A cysteine set among three prolines marked this site on the sensory transduction protein regX3 from Spirochaetota. Its loop lay beside a helix bearing leucines, tyrosines and glutamates, and a 64-residue minibinder was modelled against the two.

Target sequence: MQVAWQRSPGACEGGGMHGRILIVEDTKELAELYKLYLQNEGFECKLAFDAESALPIAQKEEWDLIVLDLNLPGMDGFQFLEQLRKTKSMPVMILTAREADEDVIFGLGVGADDFVTKPCPPKVLAARIRAHMRRTATLQMRQNGSIVRFGPYELDIEGMYLTKNAEPVSLSAREFNILKELVSNPGRPFTPEDLYTRVWGQEYGDISAIGVYIQRLRKKLEDDPANPYYIQTQYGMGYRFNPEAFVEKA

Starting binder sequence: MTIPEKVRNFFLDRLNDPKPITQKEIDSFMKIVNLLKMAGEDGSEVYKQIVEVYEQMVEKYENQ

A model of the two together, with the target as the first chain:
């Protein structure tokens, strides 16, 4: 059904994308160049030239995406991203001189959305941001407030219940909260430790329980729990909710 | 106004600014010229104008 696209707040109006982007780049002339190309795509842009000034802006205002150069004076981009992720989850696109920086970010678990190796032509950067914004707008349209829809299911986050084809599906409180964490962060892998901490609110305990609850959820959600479509195991990374599950069938 | 024309005006505004041009700025504007070339803009008349403005920036810098 095509209707899901027509009223998205992040969708293009009049030929450009709409959204707020913070550009964190210490070279003023390059930051201005990126801003010119992104504004031409319909984005609203703000510049910050170091991490110290950028961090309060990123924390106190609402941003649809941050463009982050890792090579910043003073507080570097790694430190910025680490601090930001304590309170914020908006998408971050990293500009890096080296592919090795991707491995460091992954090892820290701070979660960047994309890496672009410098030098990057502004057209390429703008195209990647445009593609990301299109995916995000689609997901927001399908999540429709507190209700998240995937396949025949409707998850009411505030009501704390799940239906399949409008019929109730019984979930325990732990099953509901695990499903909520997965569905609210589509595509993001969660380790058993991470899920345990988020759902139980503590760092200690029997993390083997996570596997039991995942299997229970798969039995309730999957057509074939042995070959799951919704709740996937990402080898070496943990469990994730399939971001493709939000795409409506033709 | 096209993006290359906006970039040319950005260069012109800096060239015409009375504040002395720094070495750091010369390096930064060269990076922009190179990025436009990587994007395939180097065949356009506007790109040639941008390069000409950049060369005038260098001359102004050297005569300060």
């Amino acid at each position: 059904m095509q209707v899901a696209w027509q009223r998205s707040p992040g969708a293009c109006e009049g030929g450009g994308m709409h959204g707020r982007i913070l550009i964190v780049e210490d070279t003023k002339e390059l930051a201005e160049l990126y801003k010119l190309y992104l504004q031409n795509e319909g984005f609203e842009c703000k510049l910050a030239f170091d991490a110290e000034s950028a961090l309060p802006i990123a924390q106190k205002e609402e941003w649809d995406l941050i463009v982050l150069d890792l090579n910043l004076p003073g507080m570097d981009g790694f430190q910025f991203l680490e601090q930001l992720r304590k309170t914020k989850s908006m998408p971050v696109m990293i500009l890096t001189a080296r592919e090795a920086d991707e491995d460091v970010i992954f090892g820290l678990g701070v979660g960047a959305d994309d890496f672009v190796t410098k030098p990057c032509p502004p057209k390429v950067l703008a195209a990647r941001i445009r593609a990301h914004m299109r995916r995000t707008a689609t997901l927001q349209m399908r999540q429709n407030g507190s209700i998240v829809r995937f396949g025949p299911y409707e998850l009411d986050i505030e009501g704390m219940y799940l239906t399949k084809n409008a019929e109730p599906v019984s979930l325990s409180a732990r099953e509901f909260n695990i499903l909520k964490e997965l569905v609210s962060n589509p595509g993001r892998p969660f380790t058993p430790e991470d899920l345990y901490t988020r759902v139980w609110g503590q760092e200690y305990g029997d993390i083997s329980a996570i596997g039991v609850y995942i299997q229970r959820l798969r039995k309730k959600l999957e057509d074939d729990p042995a070959n799951p479509y919704y709740i996937q195991t990402q080898y070496g990374m943990g469990y994730r909710f399939n971001p493709e599950a939000f795409v409506e069938k033709a | 106004m096209t993006i290359p024309e906006k970039v040319r005006n950005f260069f012109l505004d800096r060239l015409n600014d009375p504040k002395p041009i720094t070495q750091k700025e010369i390096d930064s504007f060269m990076k922009i010229v190179n990025l436009l070339k990587m994007a395939g803009e180097d065949g356009s008349e506007v790109y040639k104008q941008i390069v000409e403005v950049y060369e005038q920036m260098v001359e102004k810098y050297e005569n300060q």

The structures and effects described here were all predicted by computation, and none was tested experimentally. Each mutant was built from and compared with the reference, meaning the best design up to that point.

## Mutant 1: L35→T + E41→Q

Binder L35, in the second helix, rested on target P119, C120 and P122, while binder E41 formed a salt bridge with target K123. The two changes were expected to lower affinity sharply, and the starting design remained the reference.

The mutant could not be placed reliably on the target. Threonine offers less nonpolar surface and glutamine has no charge, so either change could have been responsible.

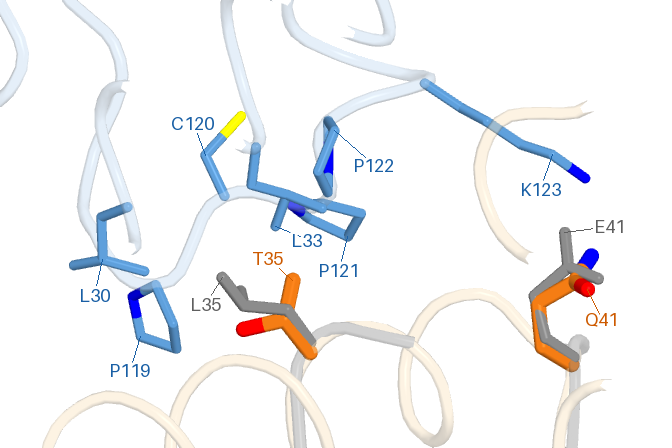
L35→T + E41→Q laid onto the earlier pose near target P119, C120, P122 and K123, with old side chains gray, new ones orange and target residues blue. In every panel, a dashed line is a polar contact in that particular model; a bond that most other predictions lack is treated as absent in the text.

## Mutant 2: I3→V

Binder I3, in the first helix, lay against target L36, Y37 and N40. Incorporating I3→V was predicted to boost affinity greatly, and this mutant became the reference.

Valine met the same target residues, so the contacts alone did not explain the gain. It may simply have fitted that patch more comfortably than isoleucine.

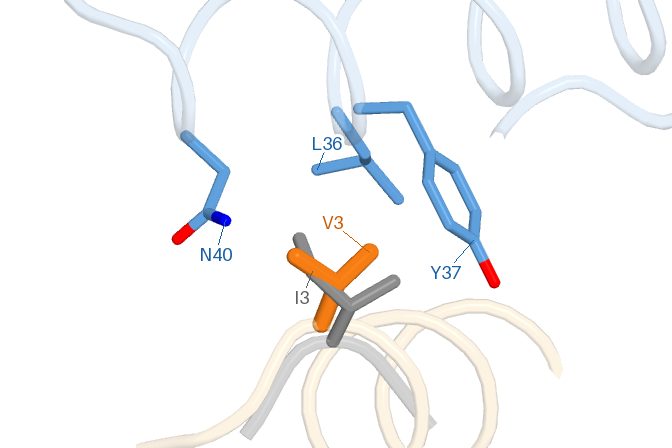
I3→V beside target L36, Y37 and N40.

## Mutant 3: M38→I

Binder M38, late in the second helix, covered target P119 and P121. With M38→I, the binder was predicted to bind about as well as before, and methionine was kept.

Isoleucine covered the same prolines. Their nonpolar rings apparently accepted either a flexible or a branched hydrophobic partner.

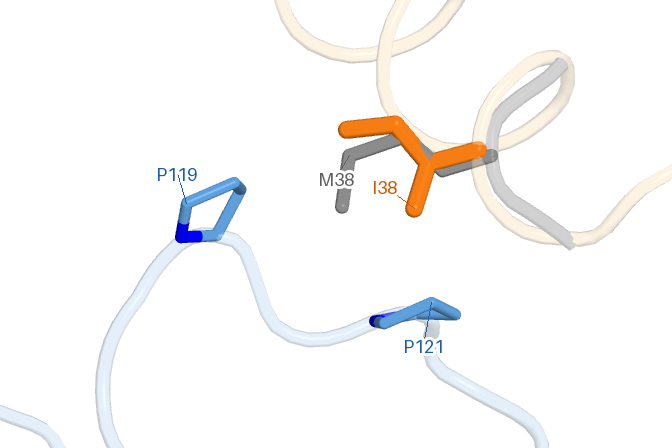
M38→I beside target P119 and P121.

## Mutant 4: V3→N + A39→V

Binder V3 sat on target L36, Y37 and N40, whereas binder A39 only grazed target P121. Relative to the reference, the pair gave a much looser binder in the prediction and was dropped.

No dependable bound arrangement emerged. Asparagine put a polar amide on a largely nonpolar patch, a plausible cause, although a cost from valine at position 39 could not be excluded.

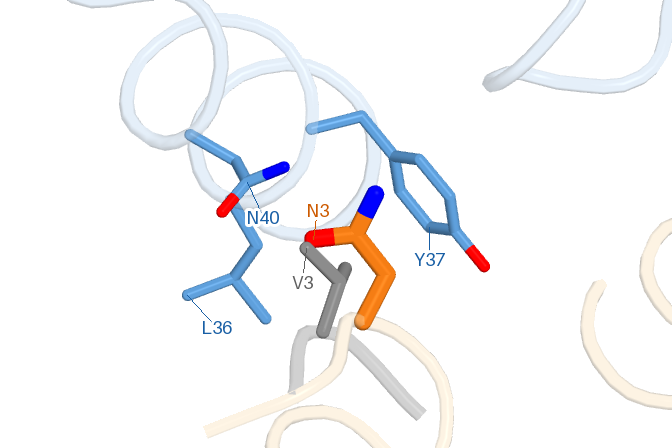
V3→N laid onto the earlier pose, with target L36, Y37 and N40.

## Mutant 5: V3→N + K31→V

Binder V3, on target L36, Y37 and N40, was now changed along with binder K31, which leaned on target L30. These changes were expected to lower affinity severely, so the reference stood.

The binder's placement was again uncertain. Two poor mutants sharing V3→N cast suspicion on the asparagine, whose amide is costly to remove from water, but that change was never tried alone.

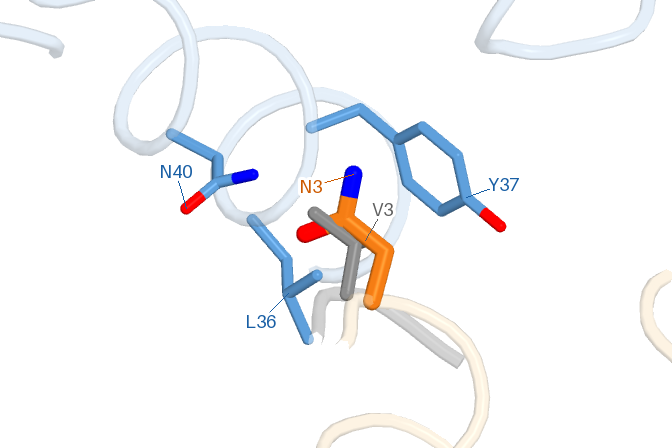
V3→N beside target L36, Y37 and N40.

## Mutant 6: L35→A

In the reference, binder L35 pressed against target P119 and C120. Incorporating L35→A was predicted to reduce affinity greatly, and leucine stayed.

The modelling gave no trustworthy complex, but this single change showed that position 35 mattered in its own right. Alanine's methyl group probably could not reach across to the target loop, leaving a gap in the interface.

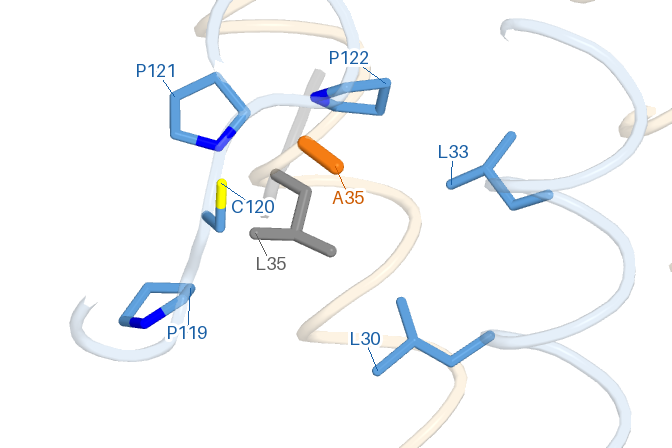
L35→A with target L30, L33 and P119 through P122.

## Mutant 7: L35→D

The same binder leucine, against target P119 and C120, was next changed to aspartate. L35→D made the design bind far worse in the prediction and was discarded.

No reliable new contacts could be read. Aspartate is shorter than leucine, and its charge would probably have found little compensation among prolines and a cysteine. Threonine, alanine and aspartate all lacked leucine's nonpolar bulk, the simplest explanation common to the three results.

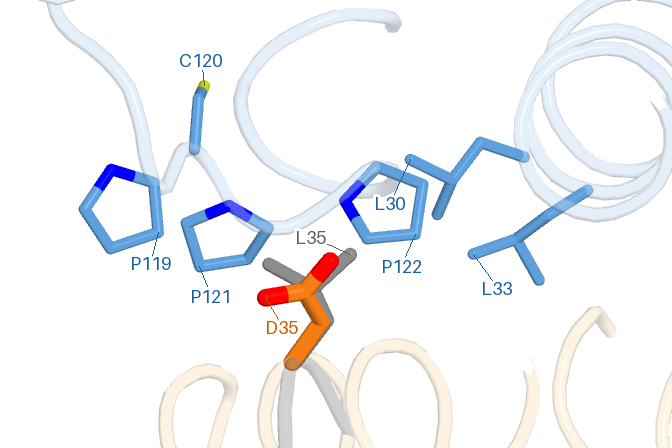
L35→D laid onto the earlier pose, with target L30, L33 and P119 through P122.

## Mutant 8: S28→G

Binder S28, in the second helix, touched target E29 and formed a hydrogen bond with it. S28→G was predicted to give a tighter binder than the reference, and it was carried forward.

Glycine lost that bond and only brushed target T27 and E29, while binder K31 gained a hydrogen bond to target T27. Removing the side chain may have let the helix settle more favorably, outweighing both the lost bond and glycine's usual cost to helix stability.

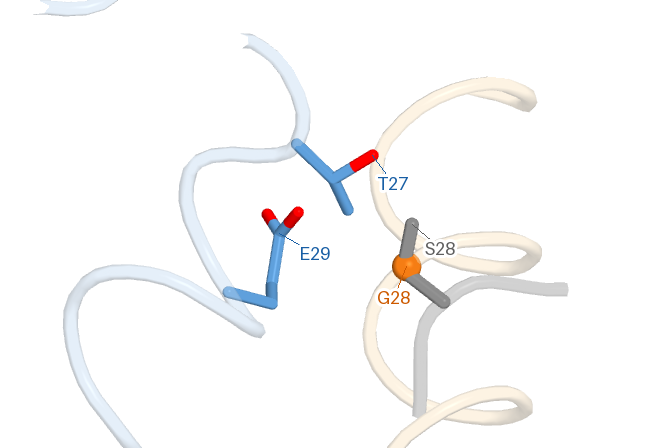
S28→G beside target T27 and E29.

## Mutant 9: I32→V

Binder I32, midway along the second helix, contacted target E29 and L33. I32→V was expected to leave affinity essentially intact, and the reference kept isoleucine.

Valine retained both partners and also met target L30. Both side chains are branched and nonpolar, which probably made them interchangeable here.

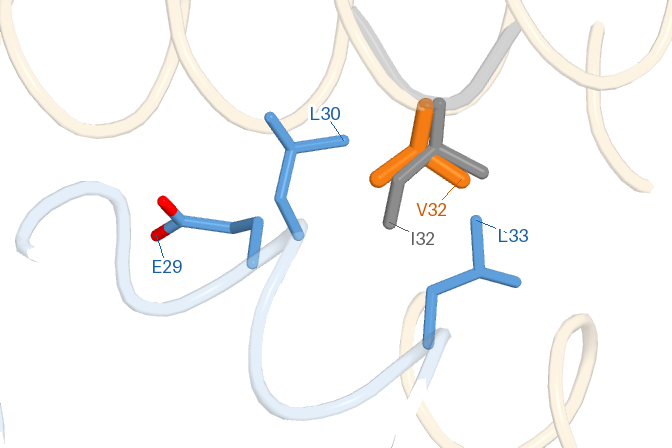
I32→V with target E29, L30 and L33.

## Mutant 10: P4→L + A39→Q

Binder P4 made only glancing contact with target Y37, and binder A39 by now rested on target P121. Incorporating both changes was predicted to boost affinity, and the pair entered the reference.

L4 still hardly reached Y37. Q39, however, lay against target Y37, P121, P122 and K123, with hydrogen bonds to Y37 and the backbone of K123. Elsewhere, binder L35 gained contact with target L33 and binder L36 with target Y37, while binder K31 left target L30. Glutamine's bridge between the target's helix and loop offered a likely reason, but replacing a helical proline could also have helped, and neither change was isolated.

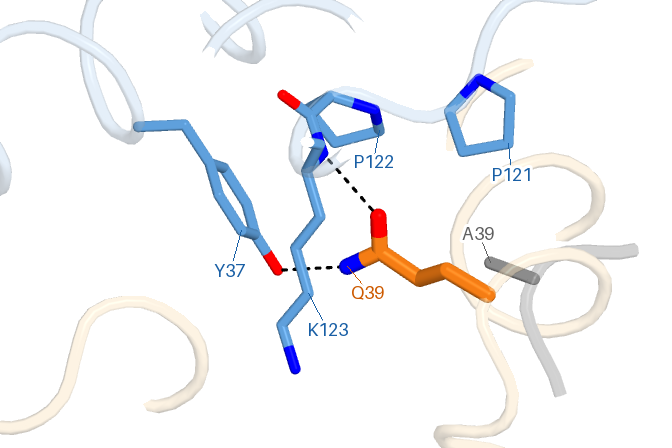
A39→Q with target Y37, P121, P122 and K123.

## Mutant 11: F29→H + Q39→L

Binder F29 lay along target E29, and binder Q39 spanned target Y37 and P121 through P122 to K123. With F29→H + Q39→L, the design was predicted to bind far worse, and neither change was kept.

The complex was too uncertain to interpret. Leucine could not have made glutamine's side-chain hydrogen bonds, and histidine is smaller and more polar than phenylalanine, so the loss may have come from either position.

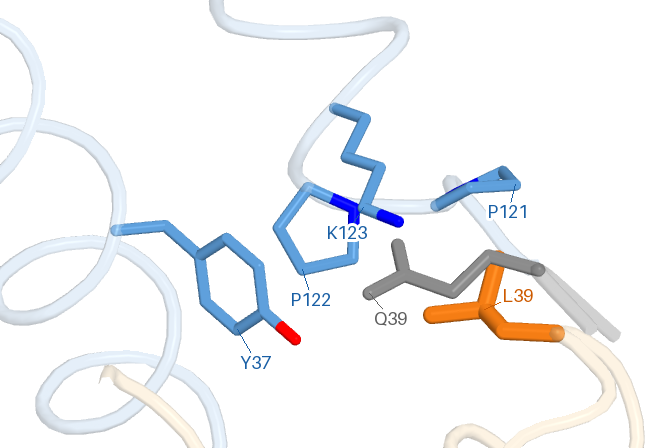
Q39→L with target Y37, P121, P122 and K123.

## Mutant 12: V3→R + L4→A

Binder V3 occupied the patch of target L36, Y37 and N40, with binder L4 just skimming Y37. The computed result was a much looser binder than the reference, which remained unchanged.

No convincing pose was found. A long, charged arginine on that patch seemed the likelier cause, given how little L4 touched, though the two effects were not separated.

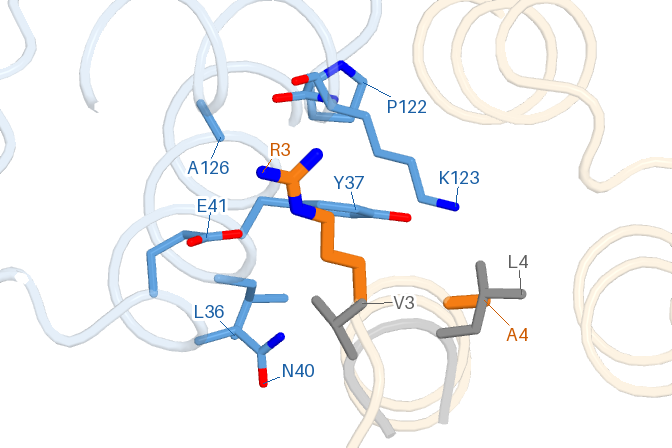
V3→R + L4→A laid onto the earlier pose, with target residues including L36, Y37, N40 and K123.

## Mutant 13: K6→L

Binder K6, in the first helix, made only faint contact with target L36 and N40. K6→L was expected to leave affinity about the same and was not adopted.

Leucine merely grazed target L36. The position probably lay too near the rim for a hydrophobic side chain to bury much surface.

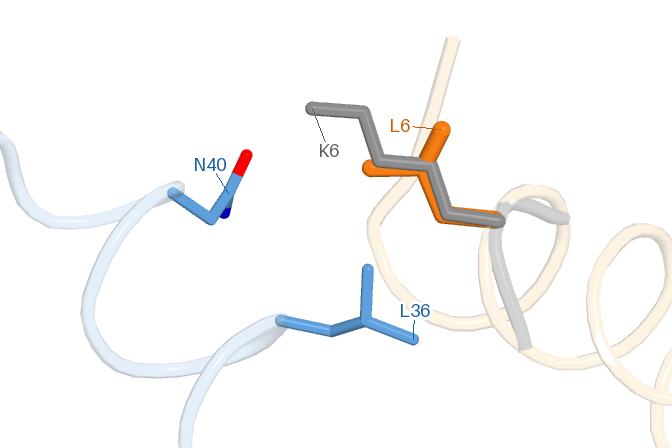
K6→L beside target L36 and N40.

## Mutant 14: K31→L

Binder K31 donated a hydrogen bond to target T27. Incorporating K31→L was not predicted to alter affinity appreciably, so lysine remained.

Leucine gave up the bond and settled against target L30. A polar contact had apparently been traded for a nonpolar one of similar worth.

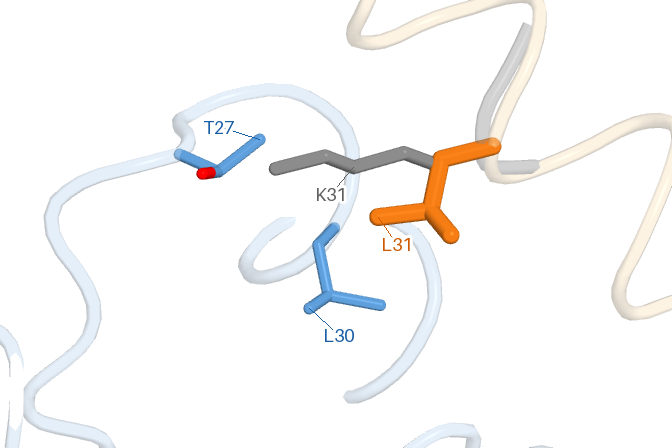
K31→L beside target T27 and L30.

## Mutant 15: V3→L

Binder V3, still against target L36, Y37 and N40, was changed to leucine. V3→L left the design binding much as before in the prediction, and valine was retained.

Leucine kept those partners, although binder L35 lost contact with target L33 and binder L36 with target Y37. Since leucine is as large as isoleucine, size alone could not explain valine's earlier advantage. Side-chain shape, or the changes adopted in between, may have mattered.

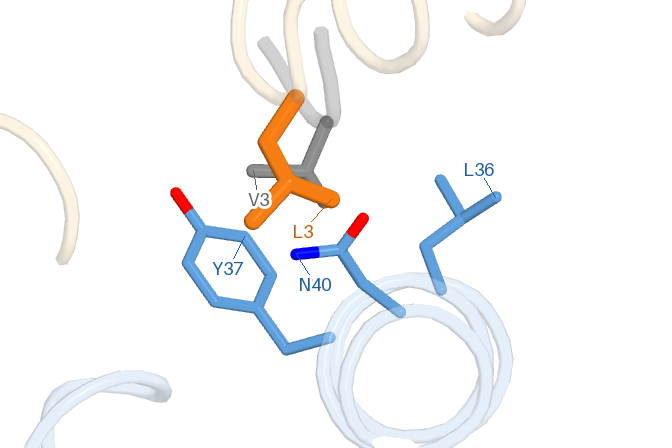
V3→L beside target L36, Y37 and N40.

## Mutant 16: K6→H + I32→H

Binder K6 lightly touched target L36 and N40, while binder I32 sat against target E29 and L33. Relative to the reference, the two histidines were predicted to make a far looser binder, and they were rejected.

The binding geometry could not be established. Position 6 had tolerated leucine and lay at the rim, so a polar ring crowded against target L33 at position 32 was the more probable cause, though an unproven one.

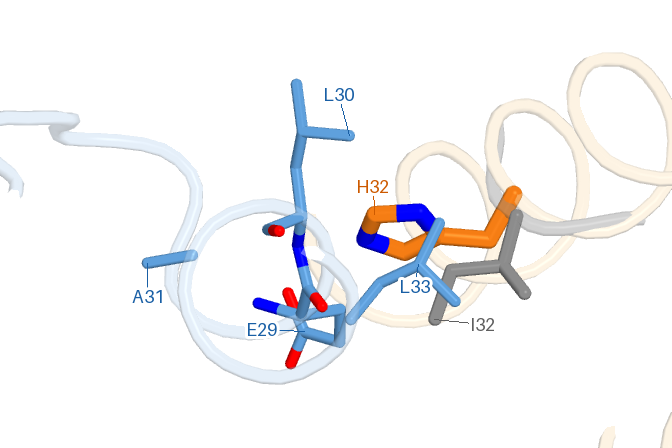
I32→H laid onto the earlier pose, with target E29, L30, A31 and L33.

## The final design and the target's preferences

The best design overall was mutant 10, which carried I3→V + P4→L + S28→G + A39→Q and was predicted to bind far better than the start.

Final binder sequence: MTVLEKVRNFFLDRLNDPKPITQKEIDGFMKIVNLLKMQGEDGSEVYKQIVEVYEQMVEKYENQ

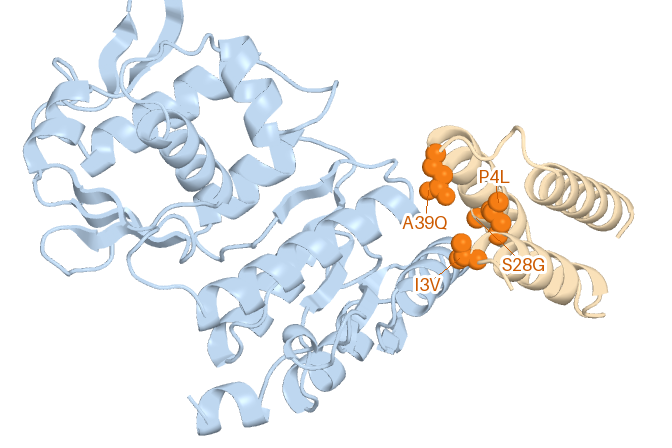
The whole final complex, with the target pale blue, the binder pale orange and the side chains that differ from the start shown as orange spheres.

The predictions favored an aliphatic core spanning the target's helix and proline-rich loop. Binder position 3 suited valine, or leucine in the later design, against target L36, Y37 and N40. Position 32 took isoleucine or valine against target E29 and L33, position 35 called for leucine between target L33 and the loop, and position 38 accepted methionine or isoleucine over the prolines.

Around that core, the predictions favored glycine at binder position 28 and, as a pair, leucine at 4 with a hydrogen-bonding glutamine at 39. Binder F29 and the salt bridge from binder E41 to target K123 were retained, but their separate value was unknown. Positions 6 and 31 accepted either lysine or leucine.

The clearest thing to avoid was a small or charged residue at binder position 35. Polar or charged side chains at 3 and 32, and F29→H + Q39→L, were also disfavored, though that evidence came only from paired changes. Overall, the modelled target preferred well-fitted nonpolar side chains at the center, with polar groups placed where they had a partner.